Antibody Fv variants against FlbT

The target is the flagellar biosynthesis repressor FlbT from Hyphomonas.

Target sequence: MPLKLSLKPGETFVVNGAVVRNGDRRGVLLLENQARVLREKDILRPTDATTPVRRAYFAVMQMYLLGEIDGPAYTQAAEAITTLLATVQSPAEREAVLEISADVAAADLYRALSRCRKLMALETNGAG

Starting Fv, with each chain numbered sequentially: VH: QVQLQESGPGLVKPSETLSLTCTVSGFSVSRDHWHWVRQAPGKGLEWLGVISVSGFTYYNTPFTSRLTISVDTSKNQFSLKLSSVTAADTAVYYCARDEDYALAHWGQGTLVTVSS VL: EIVLTQSPDFQSVTPKEKVTITCRASQSVLRDLHWYQQKPDQSPKLLIKHASILHSGIPSRFSGSGSGTDFTLTINSLEAEDAATYYCQQTFLGPFTFGQGTKLEIK

Backbone model:
Amino acid sequence: MPLKLSLKPGETFVVNGAVVRNGDRRGVLLLENQARVLREKDILRPTDATTPVRRAYFAVMQMYLLGEIDGPAYTQAAEAITTLLATVQSPAEREAVLEISADVAAADLYRALSRCRKLMALETNGAG
Amino acid sequence: QVQLQESGPGLVKPSETLSLTCTVSGFSVSRDHWHWVRQAPGKGLEWLGVISVSGFTYYNTPFTSRLTISVDTSKNQFSLKLSSVTAADTAVYYCARDEDYALAHWGQGTLVTVSS
Amino acid sequence: EIVLTQSPDFQSVTPKEKVTITCRASQSVLRDLHWYQQKPDQSPKLLIKHASILHSGIPSRFSGSGSGTDFTLTINSLEAEDAATYYCQQTFLGPFTFGQGTKLEIK
Repeated sequence: MPLKLSLKPGETFVVNGAVVRNGDRRGVLLLENQARVLREKDILRPTDATTPVRRAYFAVMQMYLLGEIDGPAYTQAAEAITTLLATVQSPAEREAVLEISADVAAADLYRALSRCRKLMALETNGAG
Repeated sequence: QVQLQESGPGLVKPSETLSLTCTVSGFSVSRDHWHWVRQAPGKGLEWLGVISVSGFTYYNTPFTSRLTISVDTSKNQFSLKLSSVTAADTAVYYCARDEDYALAHWGQGTLVTVSS
Repeated sequence: EIVLTQSPDFQSVTPKEKVTITCRASQSVLRDLHWYQQKPDQSPKLLIKHASILHSGIPSRFSGSGSGTDFTLTINSLEAEDAATYYCQQTFLGPFTFGQGTKLEIK
């Protein structure tokens, strides 16, 4: 299935290492082939990986953007996911973490990242 | 001003653990991110790893099984342990402070020689 | 891992000349590219952060430019004290990596 990207005006993202910025109108792109795609706003820096779910997201993101599906990057992701599983409290959260683990094992890293972001959205960080 | 100073043994035997400490002055070690970088004689810079303010560690790939970076807030220090060293680990070791993702403050460096 | 390739490896230069050093990344690092100067027997010193921002206390003859994969460090009027080895570093993706270095010597 092609990946469908909805683009906001001025939105920046990375496609296979290229930096792409949308113009001043909404748009839609269909990626007909596999590509490593992430919006700039969804890139997490190492120093921002301050919670168990953010650490899992960071580790999976490193696998995804570097194109590394095994080896040390996978080991770090597996460790981060295991730690996350030990910290979540609800059955729904536990199921979501297990789905993330399954996606990483199947190298479906884009879907794993999307699931992590849903969990990250549930975190509360004080009203700013 | 922020000052960093590496300390530790200058000579380590092969197969043993290299252990270094970075003492931080003028800034709290618990408020920022701290890096280790090394430089083999006559060679370029090699990033080893970072410890974040939250205690998250991230290590360069060749070192993931051998490297530990930790913080001692009571002494305002962070440290490096590198296990199972060989002659290839002979280098000047630098500690550095992350400021806005760049390494703005560096220690003076300490030479560690791995030899029998 | 993202590889940074600097060019040239070595350059012999005359004072007052303009010097350019390039850093090419194997894939985009956005603007998370920093430049360091290292004199013999000294620690590296940060010159330029985030591709183009001059670090506090660094002379204005130093400048940086670029984004994505191609970056340039420029010294607009070389001084004798600028003889050193220069390194680029990316901090976009882990592991963080340095270029191999560019050594400048005075003719």

All structures and binding outcomes here come from computational prediction, and none is measured.

Round 1 swaps light G94V, and the modelled interaction gets much stronger. Glycine at this CDR-L3 position offers only a backbone hydrogen bond to target Q62. Valine keeps that bond and adds packing against target P46 and F58. Neighbouring light L93 also gains F58, while light L30 loses target V19. The likely benefit is that a compact nonpolar side chain covers a hydrophobic patch that glycine cannot reach. This variant becomes the baseline.

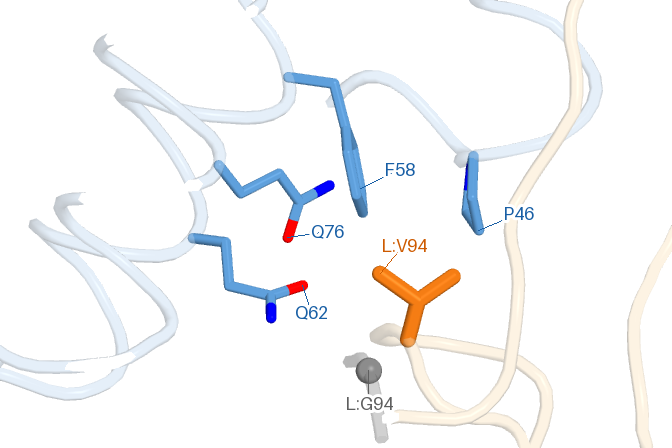
Light G94V beside target P46, F58 and Q62, with the old side chain in gray, the new one in orange and target residues in blue. Throughout, dashed lines are the polar contacts of just the one model drawn; the description keeps to bonds found in a majority of the models.

Round 2, heavy Y58V/light V94T, is predicted to weaken binding. Heavy Y58 in CDR-H2 lies against target P46 and F58, whereas the shorter valine makes no lasting contact. Light T94 keeps the contacts of V94 and adds a hydrogen bond to target Q62, and light L30 regains target V19. Losing the aromatic ring seems the likelier cost, though the swaps are not tested separately. The baseline stays.

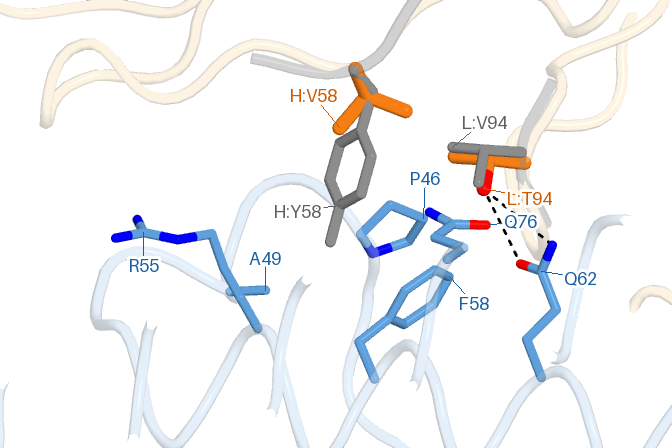
Heavy Y58V/light V94T with target P46, R55, F58 and Q62.

In round 3, light L30M is predicted to be neutral. This CDR-L1 leucine touches target V14, and methionine extends to V19, E40 and I43 as well. However, light S28 loses its hydrogen bond to the backbone of target G17. That loss, or the cost of ordering a flexible side chain, may cancel the wider packing. Leucine is retained.

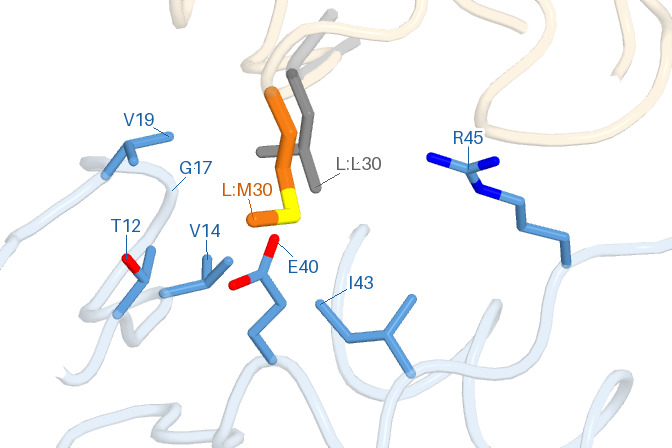
Light L30M among target V14, G17, V19, E40 and I43.

Round 4 tries light D32Y/L93W, which is predicted to destabilize the complex greatly. Light D32 in CDR-L1 forms a salt bridge with target R45; tyrosine still touches and hydrogen-bonds to the arginine but has no charge to pair with it. In CDR-L3, light L93 sits against target F58, Q62 and L66, and tryptophan trades F58 for L65. The antibody shifts on the target, and light V94 loses its backbone bond to Q62. Lost charge and added bulk could both contribute, and neither swap is kept.

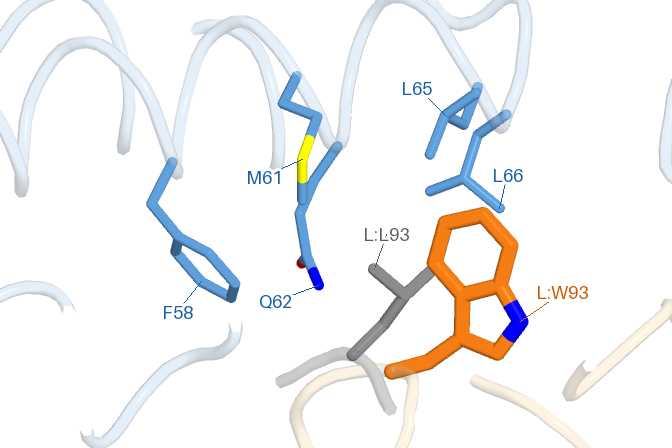
Light L93W with target F58, Q62, L65 and L66.

With heavy Y101L/light D32S in round 5, the Fv is predicted to bind far more weakly. In the baseline, heavy Y101 in CDR-H3 rests against target R45 and D48 and hydrogen-bonds to D48, while light D32 pairs with R45. The variant cannot be placed reliably, so its contacts are unknown. Leucine lacks the hydroxyl and serine the charge, which suggests that this charged stretch of the target loses its partners. The baseline is unchanged.

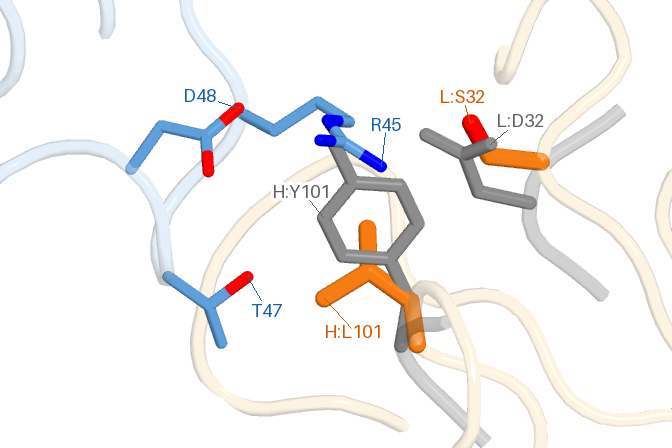
Heavy Y101L/light D32S near target R45, T47 and D48.

Round 6 makes the single swap heavy Y58R, predicted to be strongly deleterious. The tyrosine covers target P46 and F58, and with arginine no dependable binding arrangement emerges. A flexible, charged side chain is probably a poor substitute for a ring on this nonpolar surface, and nearby target R55 may repel it. Tyrosine stays.

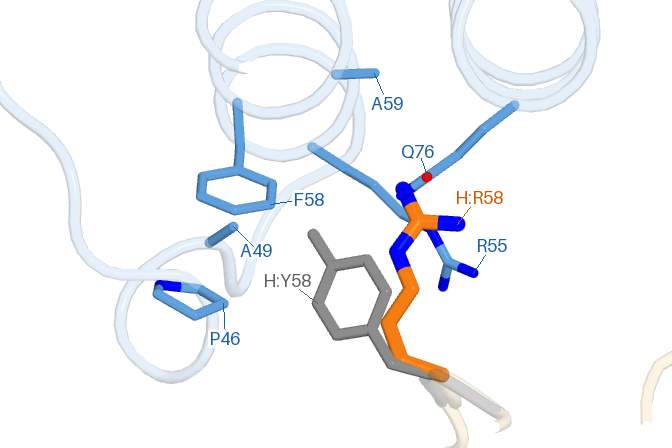
Heavy Y58R laid onto the baseline pose, with target P46, R55 and F58.

Heavy T57A, in round 7, leaves the modelled interaction about as strong as before. This CDR-H2 threonine hydrogen-bonds to target R55 through its backbone. Alanine has no persistent contact, but heavy S54 picks up a bond to R55, which may compensate. The threonine side chain appears to matter little, and the swap is not carried forward.

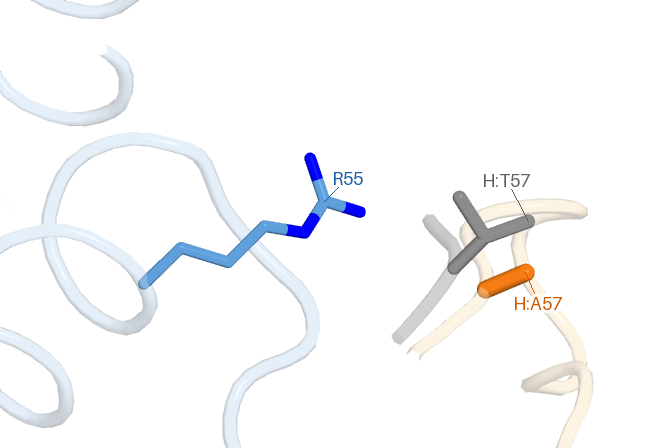
Heavy T57A next to target R55.

Round 8 swaps heavy D32S and is predicted to strengthen binding. Neither aspartate nor serine at this CDR-H1 position holds a contact with the target, so direct contacts do not explain the gain. Elsewhere, heavy Y58 acquires a hydrogen bond to the backbone of target P46, and light L30 reaches target I43. An indirect effect on loop shape or charge is possible. Heavy D32S joins light G94V in the baseline.

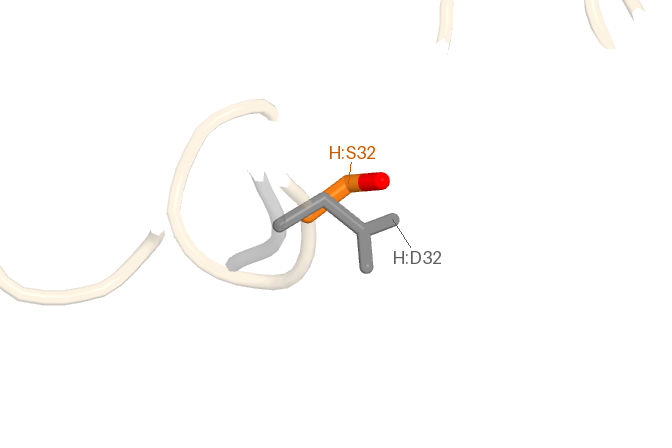
Heavy D32S, with no target residue close enough to be drawn.

In round 9, heavy S54Y/Y58R makes the modelled interaction much weaker. Before these CDR-H2 swaps, heavy S54 only grazes target T50 and R55, while heavy Y58 covers target P46 and F58 and bonds to the P46 backbone. Afterwards the placement of the antibody is too uncertain to read contacts from. Y58R alone has a similar effect in round 6, so little can be concluded about S54Y. Both are set aside.

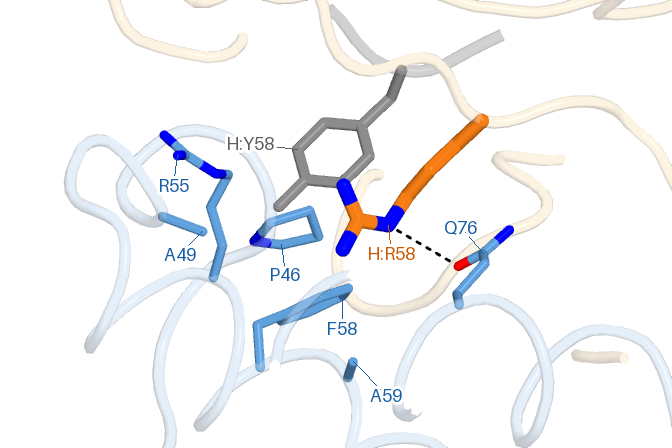
Heavy Y58R with target P46, A49, R55 and F58.

Round 10 introduces light S28R/L30I in CDR-L1, a pair predicted to weaken binding sharply. Light S28 touches target G17, and arginine keeps that contact while bonding to the G17 backbone. Light L30 lies against target V14 and I43, but isoleucine merely brushes I43. Light Q27 also loses target L66. Isoleucine branches closer to the backbone than leucine or the tolerated methionine and may fit this patch less well, although the arginine could share the responsibility. The baseline holds.

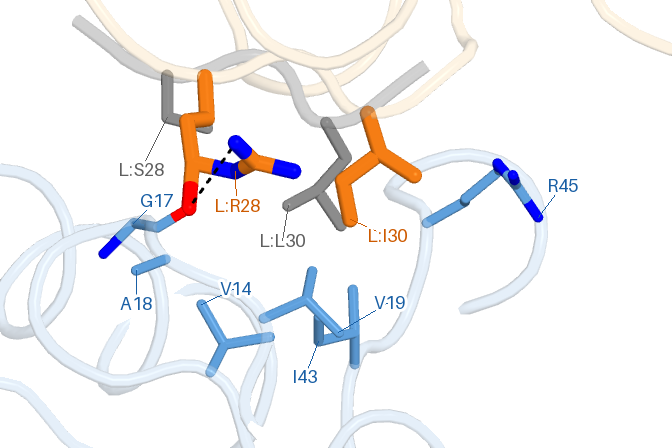
Light S28R/L30I with target V14, G17, V19 and I43.

Round 11 applies heavy Y58R to the baseline that now includes heavy D32S, and it is again predicted to destabilize the complex severely. The swap removes the tyrosine that packs with target P46 and F58 and bonds to the P46 backbone, and no trustworthy model of the complex results. Together with the valine in round 2, this points to a need for the ring. The swap is dropped.

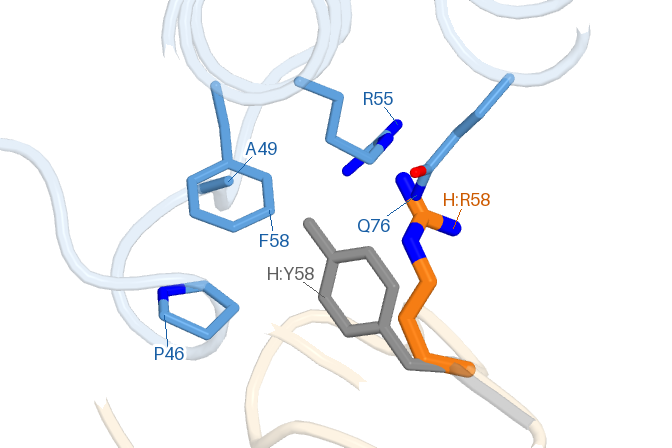
Heavy Y58R superimposed on the baseline pose, beside target P46, R55 and F58.

Light V94Y, the round 12 variant, is predicted to bind much more weakly. Like valine, tyrosine contacts target P46 and F58 and keeps the backbone bond to Q62. The changes lie around it: heavy Y58 loses its packing and hydrogen bond with target P46, and heavy Y101 gives up packing with target D48 and meets T47. New bonds from heavy S54 to target R55 and light S28 to target G17 do not make up the difference. The large ring plausibly crowds the patch shared with heavy Y58, where glycine seems too small and valine well sized. Valine remains.

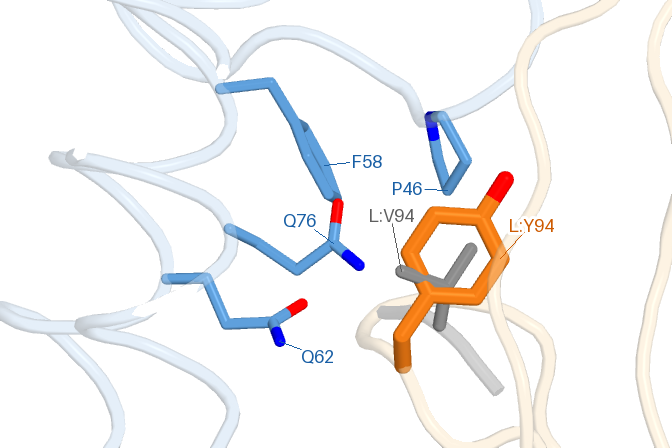
Light V94Y against target P46, F58 and Q62.

Round 13 combines heavy S52N/D98E and is predicted to be beneficial. Heavy S52 in CDR-H2 has no consistent contact, whereas asparagine touches target T47 and hydrogen-bonds to the backbones of T47 and A49. Heavy D98 in CDR-H3 scarcely reaches T47, while the longer glutamate packs against it and forms a hydrogen bond. Heavy S54 gains a bond to the target T50 backbone and heavy F56 gains T50 and T51, though heavy Y58 loses its bond to target P46. Longer polar side chains appear to close a gap, but neither swap can be credited alone. Both enter the baseline.

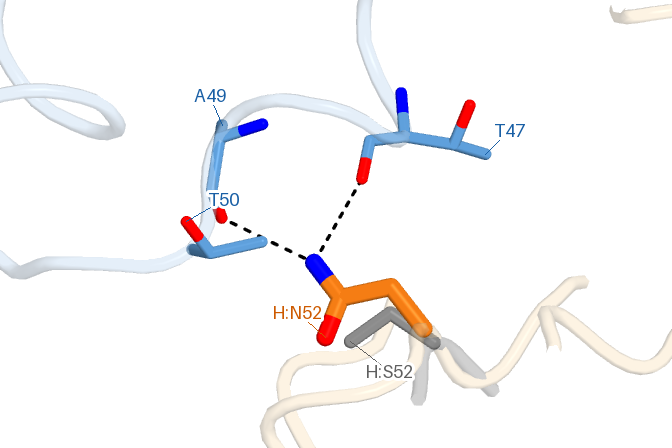
Heavy S52N with target T47, A49 and T50.

Round 14 tests heavy F56Y, with essentially no change in predicted binding. The CDR-H2 phenylalanine lies across target T50, T51, P52 and R55. Tyrosine keeps all but P52 and gains no hydrogen bond, suggesting that the ring does the work. Phenylalanine is kept.

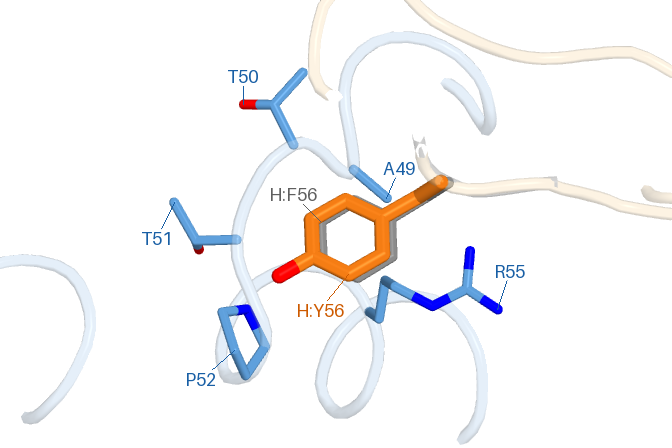
Heavy F56Y with target T50, T51, P52 and R55.

The best design is the round 13 baseline, carrying light G94V and heavy D32S/S52N/D98E. It is predicted to bind far more tightly than the starting Fv, and its interface is modelled with confidence.

Final Fv: VH: QVQLQESGPGLVKPSETLSLTCTVSGFSVSRSHWHWVRQAPGKGLEWLGVINVSGFTYYNTPFTSRLTISVDTSKNQFSLKLSSVTAADTAVYYCAREEDYALAHWGQGTLVTVSS VL: EIVLTQSPDFQSVTPKEKVTITCRASQSVLRDLHWYQQKPDQSPKLLIKHASILHSGIPSRFSGSGSGTDFTLTINSLEAEDAATYYCQQTFLVPFTFGQGTKLEIK

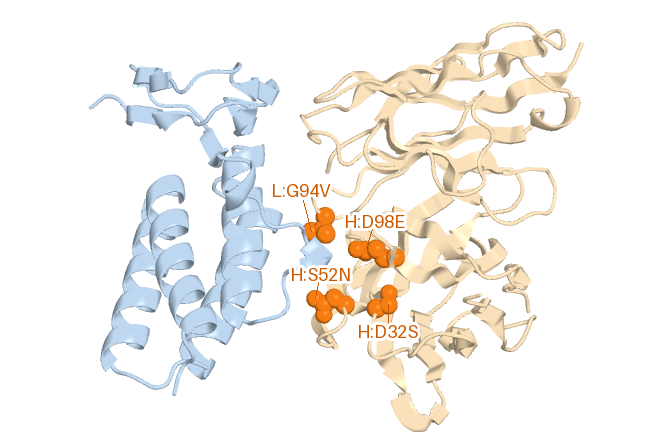
The whole final complex, with the target in pale blue, the Fv in pale orange and the side chains that differ from the start as orange spheres.

Against FlbT, the predictions favor covering target P46 and F58 with a compact nonpolar valine at light 94 and a tyrosine at heavy 58. Around target R45 and D48 they favor an aspartate at light 32 and a tyrosine at heavy 101, and at target T47 they favor polar side chains with enough reach, heavy N52 and E98. Both conclusions rest on paired swaps. At the edges, heavy 56 takes phenylalanine or tyrosine, and light 30 takes leucine or methionine. Serine is preferred to aspartate at heavy 32 despite making no direct contact.

The clearest things to avoid in these models are arginine at heavy 58 and either glycine or a bulky tyrosine at light 94. The predictions also disfavor combinations that remove the charge at light 32, enlarge light L93 to tryptophan or put isoleucine at light 30. Added contacts alone are no assurance of tighter predicted binding, because a swap can cost its neighbours theirs.